# Reshaping a minibinder against an Apea-like HEPN domain-containing protein

The starting design is a 93-residue minibinder that rests its second and third helices against a bacterial Apea-like HEPN domain-containing protein.

Target sequence: MASHTRVSFSGSEQKIDVIDQHYRNLKLSVNLYFSSANPQAELLFVGKSETELVEQLNDVSDENERLIALNILSALEAAFRIDYLQRCYKREKDNLSVAFREIHQQKGNKASLEDDIFDSWKEHGHVPDQVISDLKSAFKYRHWLAHGRYWTPKLGRRYDYFSVFSLGQLVINSFPLKGQ

Starting binder: GREALEEILEKLNAIAQAAKDSVKDEPDPSGAEAVYALFVMIEKIRAQLDSGGKTSDAKIRKSIRNLMTAMEYVFANYEGLDQTDALEEVRAQ

Structure prediction before any mutation:
């Protein structure tokens, strides 16, 4: 009887600490670009008021926060999907890994992050229920970011880069994720 | 070196203990569970410190920064746990 295709792991998945270093470097670079310390400021900003420059800085900064938050959430998804597959392939005997193998028999690699993976962590992972709820909400934000932002998302909270990154740090460093 | 890292970790542990004490009698376990996640991180860092040099000081400093970031999340998102002033004093060091 045919089974699901076994995933070969690339090792190219991003880590949230590396993404955060990118964010810090980007933030510094953008601030320097718009500052009076930029030796090209007169040429770049001729004819612009201070109000227009502040607005432009805020717009660029806000977009950079959203783009890097999207990347953090994609890295978190990869961490959870690697854990799911590792637990299935290594036939771990704990209740979470048993639940994952049952899901894998039906869905393979196409398990839902929200309905299959996160719900199993809530039921069997011995992790805070509210952190799982926070993850589900953050991935609704990721879906909105990734698919054009054309509707008003119902997220229940505001998201900025730090709220996404700090949730990620709690999860990556406190959940017993395999393959990390 | 290592003595400074151990001192910082013990300050962060004291902050997590204060948070634990503030919610220990609450009927809703959400705060206590969130603090438990912080103690999981603290014990990992303690193991790094106890590794006999197998974990570099730079990696341990990074783990401590990650713990402080997670503490900020917990203190911002769970009622009754706010130790933000104490955390900022450690960050200033």
């Amino acid at each position: 009887m045919a089974s699901h295709t076994r995933v070969s792991f690339s090792g190219s998945e991003q880590k949230i600490d590396v993404i955060d270093q990118h964010y810090r470097n980007l933030k510094l670079s953008v601030n320097l670009y718009f500052s009076s310390a930029n030796p090209q400021a007169e040429l770049l900003f001729v004819g612009k008021s201070e109000t227009e420059l502040v607005e432009q800085l805020n717009d660029v900064s806000d977009e950079n926060e959203r783009l890097i938050a999207l990347n953090i959430l994609s890295a978190l998804e990869a961490a959870f999907r690697i854990d799911y597959l590792q637990r299935c392939y290594k036939r771990e005997k704990d209740n979470l890994s048993v639940a994952f193998r049952e899901i894998h028999q039906q869905k393979g690699n196409k398990a839902s992050l929200e309905d299959d993976i996160f719900d199993s962590w809530k039921e069997h992972g011995h992790v805070p229920d509210q952190v799982i709820s926070d993850l589900k909400s953050a991935f609704k934000y990721r879906h909105w970011l990734a698919h054009g932002r054309y509707w008003t998302p119902k997220l229940g909270r505001r998201y900025d880069y730090f709220s996404v990154f700090s949730l990620g740090q709690l999860v990556i460093n406190s959940f017993p994720l395999k393959g990390q | 070196g290592r003595e400074a890292l151990e001192e910082i970790l013990e300050k962060l542990n004291a902050i997590a203990q204060a948070a634990k004490d503030s919610v220990k009698d609450e009927p809703d376990p959400s705060g206590a569970e969130a603090v438990y996640a912080l103690f999981v991180m603290i014990e990992k860092i303690r193991a790094q410190l106890d590794s006999g040099g197998k974990t570099s000081d730079a990696k341990i400093r990074k783990s401590i920064r990650n713990l402080m970031t997670a503490m900020e999340y917990v203190f911002a998102n769970y009622e009754g746990l706010d130790q933000t002033d104490a955390l900022e004093e450690v960050r200033a060091q």

On binder helix 3, Thr69, Ala70, Glu72, Tyr73 and Val74 cover a largely nonpolar stretch of target helix running from Phe162 to Leu170. Around them, the binder's Lys62, Asn66 and Asn77 make polar contacts with the target's Asp17, Gln169 and Arg157, respectively. Binder helix 2 lies against the target's Pro128, Asn173 and Ser174.

All structures and binding effects here are computed, not measured, and may be mistaken. Mutations are always in the binder, and each variant is made from the incumbent, the best design so far.

## Leu38Arg and Ala70Arg

Is the Leu38Arg/Ala70Arg variant worse at binding the target than the incumbent?

Prediction: Yes, far worse. Beforehand, Ala70 on helix 3 sits against the target's Leu170, which Leu38 on helix 2 only grazes. The variant has no reliable modelled position on the target. Long, charged arginines probably fit poorly beside this leucine, though either mutation could be responsible.

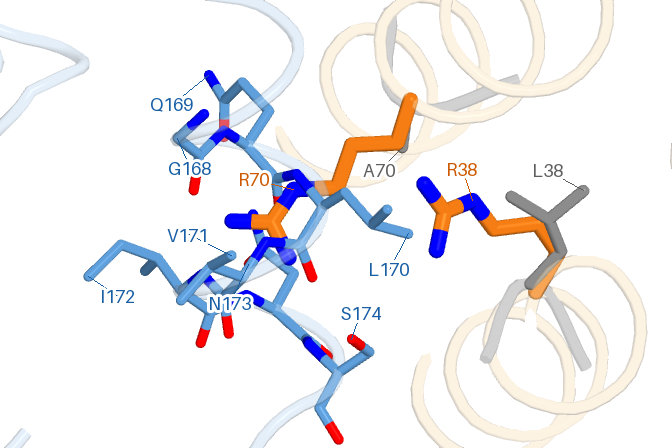
Ala70Arg and Leu38Arg are laid onto the earlier design's pose near target Leu170, with old side chains gray, new ones orange and target residues blue. These views use one predicted model apiece and draw its polar contacts as dashes; the discussion ignores those that don't recur across predictions.

## Tyr73Val and Val74Tyr

What is the net effect on binding of Tyr73Val with Val74Tyr?

Prediction: A large net loss. In the incumbent, Tyr73 hydrogen-bonds to target Asp134 and lies across Ser166, Leu167 and Leu170, while Val74 also touches Leu170. Swapping them leaves no trustworthy binding arrangement. The composition is unchanged, so the placement of the large and small side chains appears to matter.

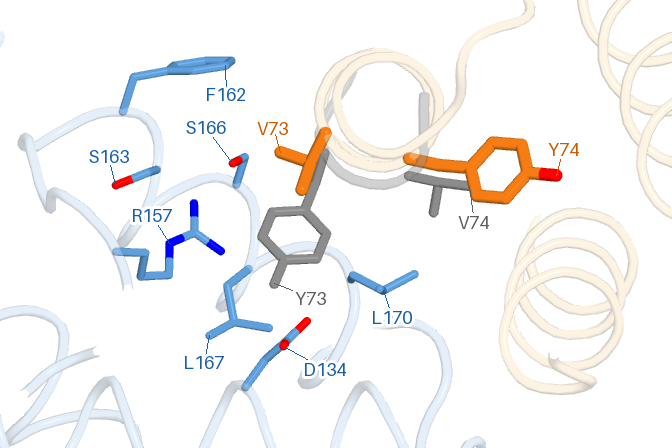
Tyr73Val and Val74Tyr are overlaid on the earlier pose beside target Asp134, Ser166, Leu167 and Leu170.

## Thr69Asn and Glu72Asp

Does the binder bind the target better with Thr69Asn and Glu72Asp?

Prediction: No, much worse. Thr69 nestles among the target's Phe162, Phe165, Ser166 and Gln169, but asparagine keeps only Gln169. Position 72 still touches Phe162 as aspartate. The lost packing points toward position 69, where threonine's methyl group may suit the aromatic rings, although the two mutations are not separated.

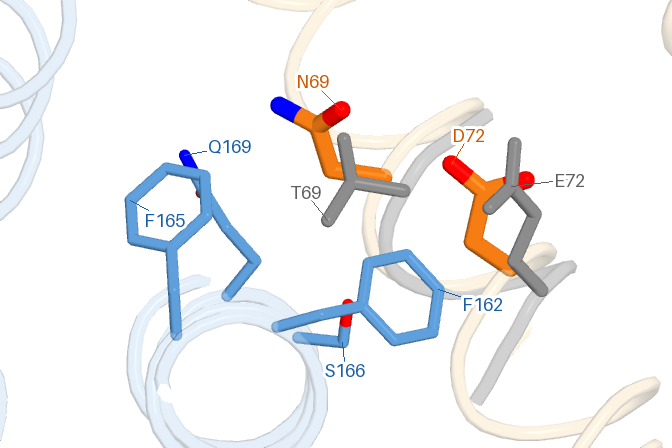
Thr69Asn and Glu72Asp are shown with target Phe162, Phe165, Ser166 and Gln169.

## Asn77Glu and Tyr78Arg

Gain, loss or no change from Asn77Glu with Tyr78Arg?

Prediction: A large loss. Asn77, at the end of helix 3, hydrogen-bonds to target Arg157, and Tyr78 in the following loop rests on target Gln130. Glutamate could in principle pair with Arg157, but the variant finds no convincing placement. This edge may favor neutral side chains.

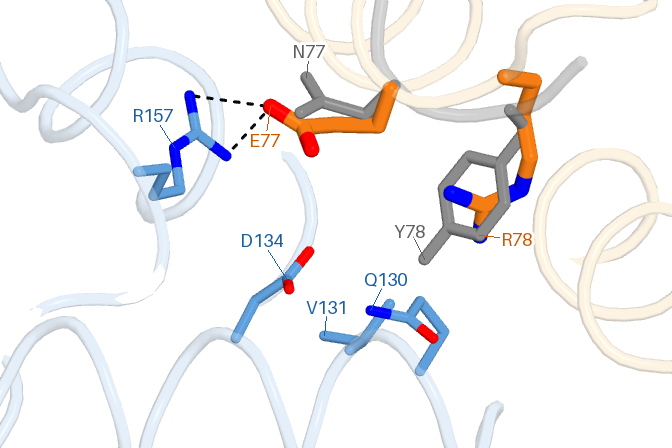
Asn77Glu and Tyr78Arg appear near target Gln130, Asp134 and Arg157.

## Lys11Glu and Tyr36Glu

Does the Lys11Glu/Tyr36Glu variant bind worse than the incumbent?

Prediction: No, it binds better, and becomes the incumbent. Neither position 11 on helix 1 nor position 36 on helix 2 touches the target consistently, before or after. The contacts do not explain the gain, which might reflect the binder's own fold or its more negative charge.

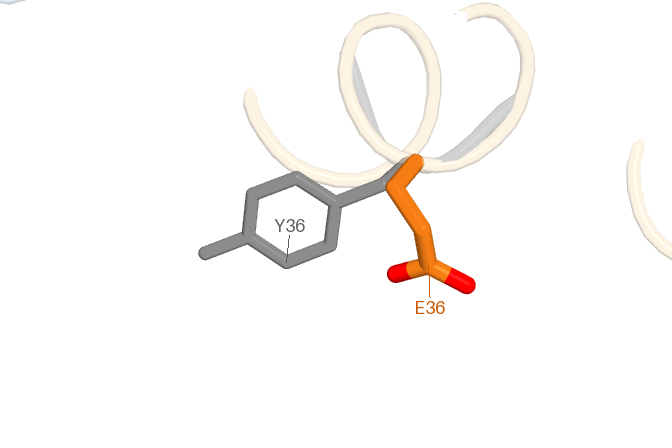
Tyr36Glu is shown with no target residue close enough to draw.

## Lys20Tyr and Ala37Leu

What is the net effect of adding Lys20Tyr and Ala37Leu to the incumbent?

Prediction: A net gain in binding, and both mutations are carried forward. Ala37 on helix 2 only brushes the target's Leu170 and Ser174, whereas leucine packs against both and reaches Pro128. Position 20 on helix 1 has no lasting target contact with either side chain. Filling a nonpolar gap is the likeliest explanation, though Leu37 is not tested alone.

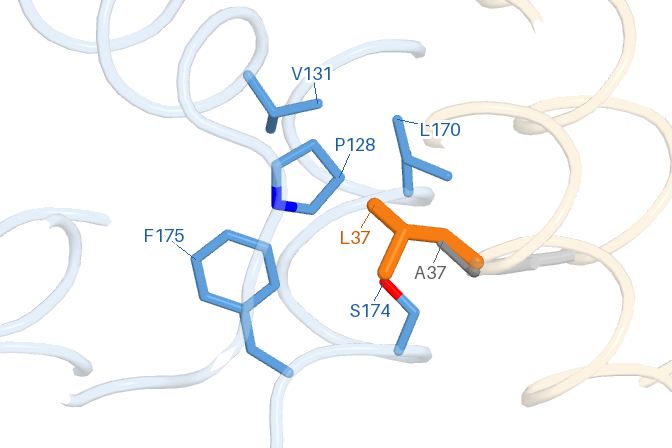
Ala37Leu is shown with target Pro128, Leu170 and Ser174.

## Met41Thr and Thr69His

Is binding better with Met41Thr and Thr69His?

Prediction: No, far worse. Met41 on helix 2 spans the target's Leu170, Asn173 and Ser174. The shorter threonine touches only Asn173, adding a hydrogen bond to its backbone. His69 keeps target Phe165 and Gln169 but loses Phe162 and Ser166, and the binder's Ser30 leaves target Gln130. The new bond apparently cannot repay the lost packing.

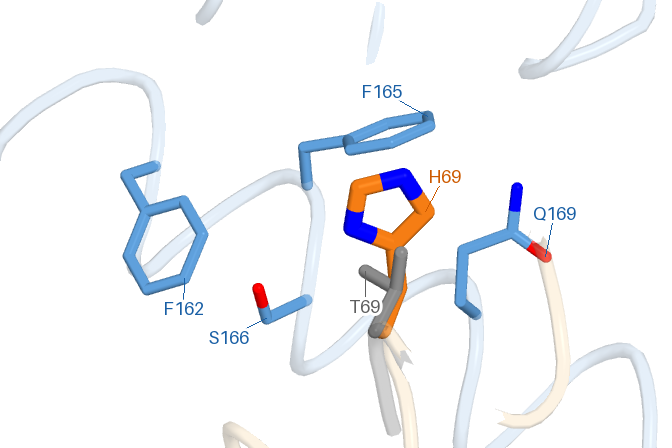
Thr69His is drawn among target Phe162, Phe165, Ser166 and Gln169.

## Ile8Lys

Gain, loss or no change from Ile8Lys?

Prediction: A gain, making this variant the incumbent. Position 8 on helix 1 makes no steady target contact as either residue, so the interface offers no explanation. The binder's Ser30 loses its contact with target Gln130 here too, which suggests that contact is dispensable.

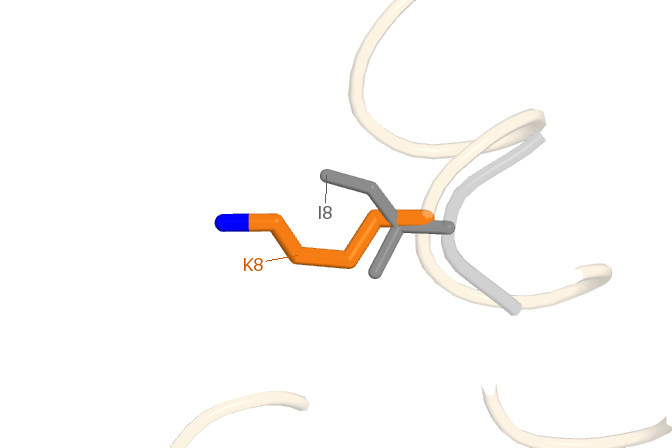
Ile8Lys is shown without target residues, as none is near enough.

## Leu37Val and Lys44Ile

Is the Leu37Val/Lys44Ile variant a worse binder than the incumbent?

Prediction: Yes, much worse. On helix 2, Leu37 bridges the target's Pro128, Leu170 and Ser174, and Lys44 hydrogen-bonds to the backbone of target Asn173. No dependable complex emerges for the variant. Valine has less reach and isoleucine's side chain cannot hydrogen-bond, so both holds may weaken together.

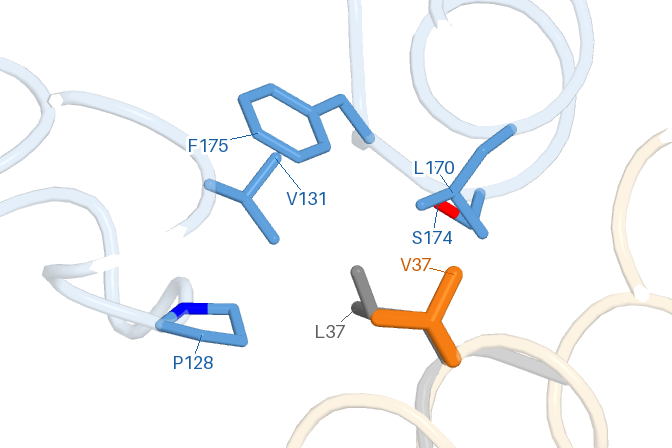
Leu37Val is superimposed on the earlier pose near target Pro128, Leu170 and Ser174.

## Arg65Ile and Tyr73Ser

What is the net effect on binding when the incumbent takes Arg65Ile and Tyr73Ser?

Prediction: A large net loss. Position 65 on helix 3 holds no steady target contact either way. Ser73 keeps target Ser166 but gives up Leu167, Leu170 and the bond to Asp134. The binder's Tyr78, which also bonds to Asp134 in the incumbent, lets go as well. Serine has a hydroxyl, but probably lacks the bulk and reach needed here.

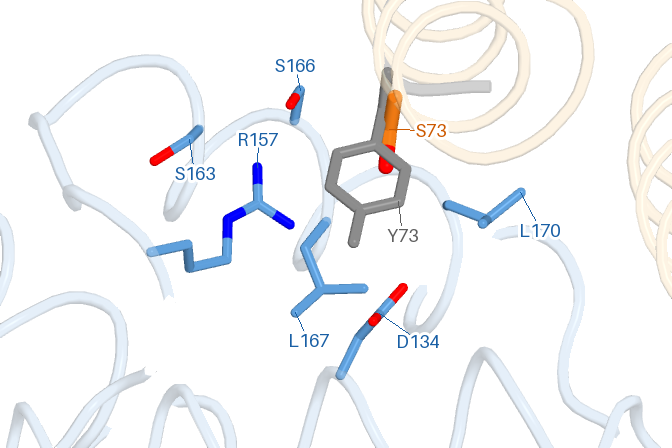
Tyr73Ser is shown with target Asp134, Ser166, Leu167 and Leu170.

## Lys62Arg and Ala70Leu

Does the binder hold the target better with Lys62Arg and Ala70Leu?

Prediction: No, far worse. In the incumbent, Lys62 forms a salt bridge with target Asp17, and Ala70 meets target Leu170. The variant cannot be placed with confidence. Both arginine and leucine at position 70 accompany large losses, hinting at limited room, but Arg62 could also be responsible here.

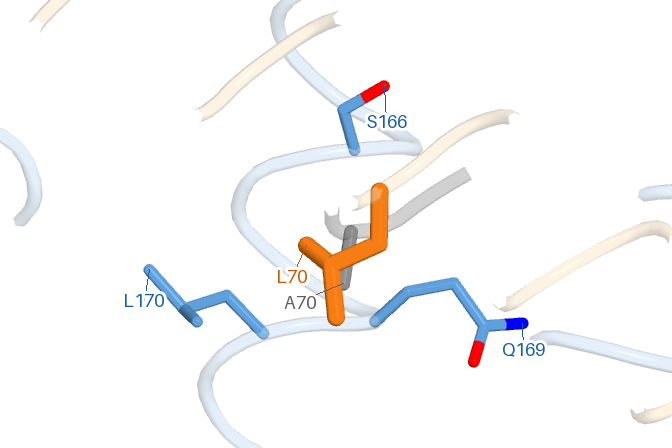
Ala70Leu appears beside target Ser166, Gln169 and Leu170.

## Thr69Ser and Tyr73Ile

Gain, loss or no change from Thr69Ser with Tyr73Ile?

Prediction: A large loss. Ser69, lacking threonine's methyl group, retains target Phe162 and Ser166 but drops Phe165 and Gln169. Ile73 touches target Ser163 and Ser166, losing both leucines and the Asp134 bond. Elsewhere, binder Asn77 switches from Arg157 to Asp134, Met41 leaves Ser174, and Lys62 loses its salt bridge. Smaller central side chains seem to unsettle the whole interface.

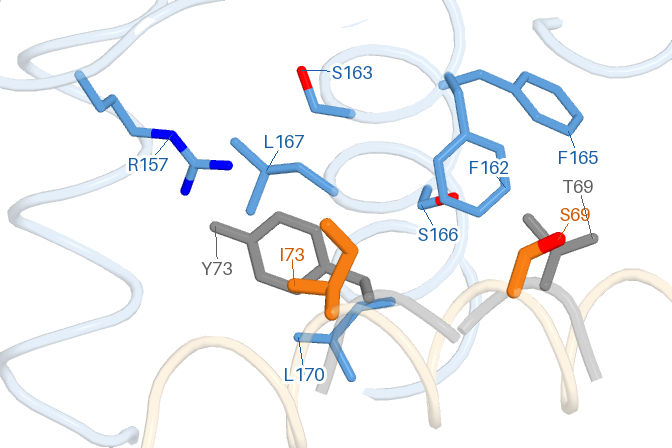
Tyr73Ile and Thr69Ser are shown along target Phe162, Ser163, Phe165, Ser166 and Leu170.

## Leu37Val and Lys62Arg

Does the Leu37Val/Lys62Arg variant bind worse than the incumbent?

Prediction: Yes, far worse. Val37 still touches target Pro128 and Leu170 but loses Ser174, as does the binder's Val40. Arg62 keeps lysine's positive charge, yet holds neither Asp17 nor any other target residue. These conservative mutations suggest that shape matters as well as chemical class, though their shares of the loss are unknown.

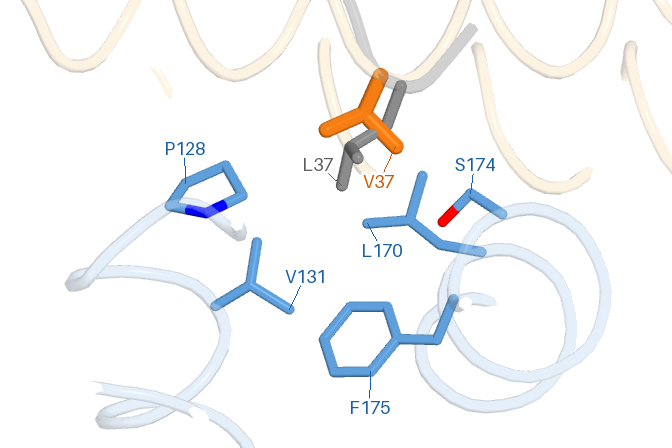
Leu37Val is drawn with target Pro128, Leu170 and Ser174.

## Glu33Arg and Tyr78Phe

What is the net effect on binding of Glu33Arg with Tyr78Phe?

Prediction: Essentially none, so the incumbent stays. Glu33 on helix 2 leans on target Pro128, which arginine only skims. Phe78 cannot hydrogen-bond to target Asp134, but keeps Gln130 and adds Pro128 and Val131, while binder Tyr73 now packs against Asp134. The extra packing may offset what is lost.

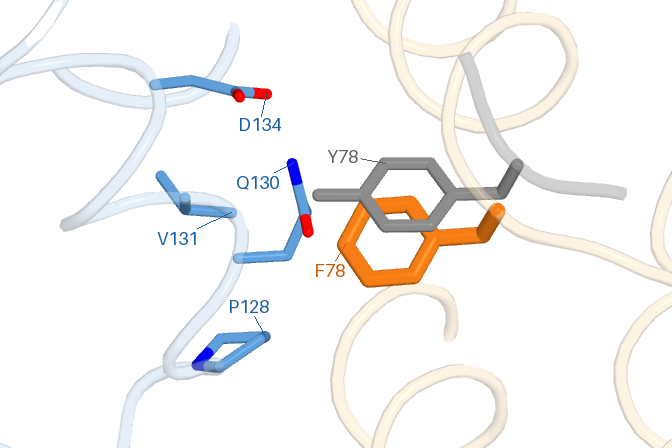
Tyr78Phe is shown with target Pro128, Gln130, Val131 and Asp134.

## Val40Gly and Glu72Phe

Does the binder bind better with Val40Gly and Glu72Phe?

Prediction: No, about the same, and neither mutation is kept. Glycine removes the contact between Val40 on helix 2 and target Ser174. Phe72 rests on target Phe162, as glutamate does. Either both positions are tolerant, or an aromatic pairing compensates for the missing valine.

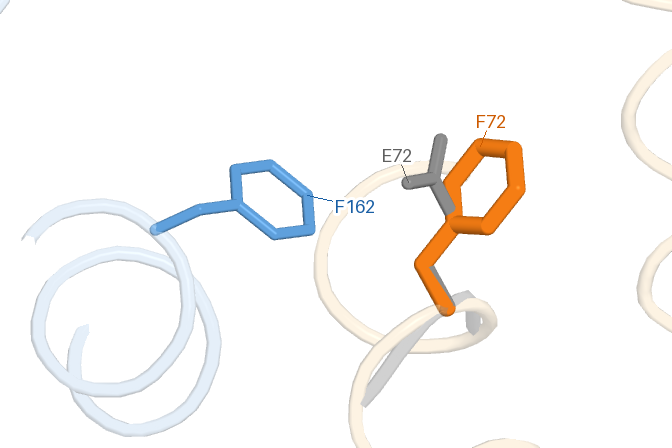
Glu72Phe appears next to target Phe162.

## Tyr73Arg

Gain, loss or no change from Tyr73Arg?

Prediction: A loss. Arg73 forms a salt bridge with target Asp134, hydrogen-bonds to Ser166 and the Ser163 backbone, and still packs on Ser166 and Leu167. However, it loses Leu170 and brings positive charge close to target Arg157. The binder also loses the Lys62 salt bridge and the hydrogen bonds from Asn77 and Tyr78. Repulsion and poorer nonpolar packing plausibly outweigh the new bonds.

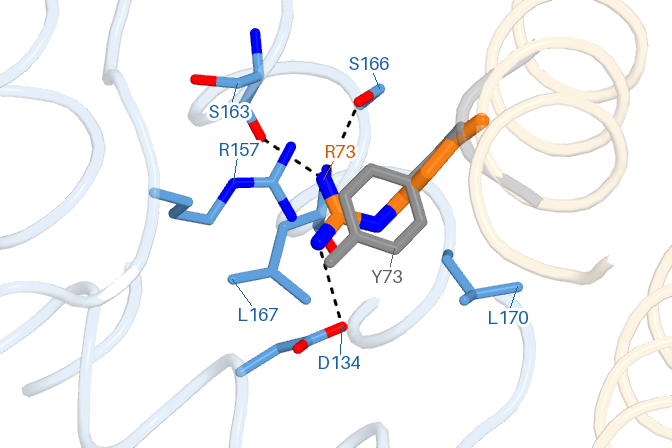
Tyr73Arg is shown with target Asp134, Arg157, Ser163, Ser166, Leu167 and Leu170.

## The resulting design

The best design carries Ile8Lys, Lys11Glu, Lys20Tyr, Tyr36Glu and Ala37Leu. It is predicted to bind far better than the starting design, with a confidently modelled interface. Of these mutations, only Ala37Leu touches the target steadily.

Final binder: GREALEEKLEELNAIAQAAYDSVKDEPDPSGAEAVELLFVMIEKIRAQLDSGGKTSDAKIRKSIRNLMTAMEYVFANYEGLDQTDALEEVRAQ

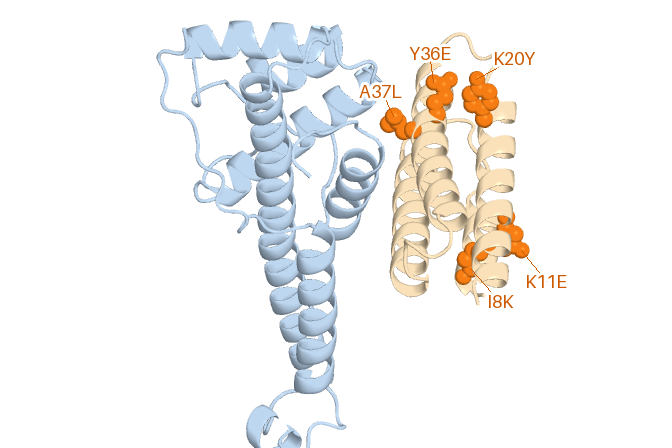
The whole final complex shows the target in pale blue and the binder in pale orange, with side chains that differ from the start as orange spheres.

## What this target wants from a binder

The predictions favor close packing around the target's Leu170, ringed by polar contacts. On binder helix 3, they favor tyrosine at 73, whose ring covers target Leu167 and Leu170 while its hydroxyl can reach Asp134. They also favor threonine at 69 against target Phe162 and Phe165, alanine at 70 and valine at 74. On helix 2, leucine at 37 and methionine at 41 supply long nonpolar side chains near target Ser174.

At the rim, the preferred designs keep binder Lys62 on target Asp17, Asn66 on Asp17 and Gln169, Lys44 on the Asn173 backbone, and Asn77 on Arg157. Binder position 78 accepts either tyrosine or phenylalanine, and positions 33, 40 and 72 look more forgiving. Positions away from the target can also help, for reasons the contacts do not reveal.

The predictions disfavor enlarging binder position 70, shortening 37, 41 or 73, replacing Thr69, exchanging Lys62 for arginine, and placing positive charge at 73 beside target Arg157. Most of these lessons come from paired mutations, so the preference for tyrosine over arginine at 73 is the most directly supported.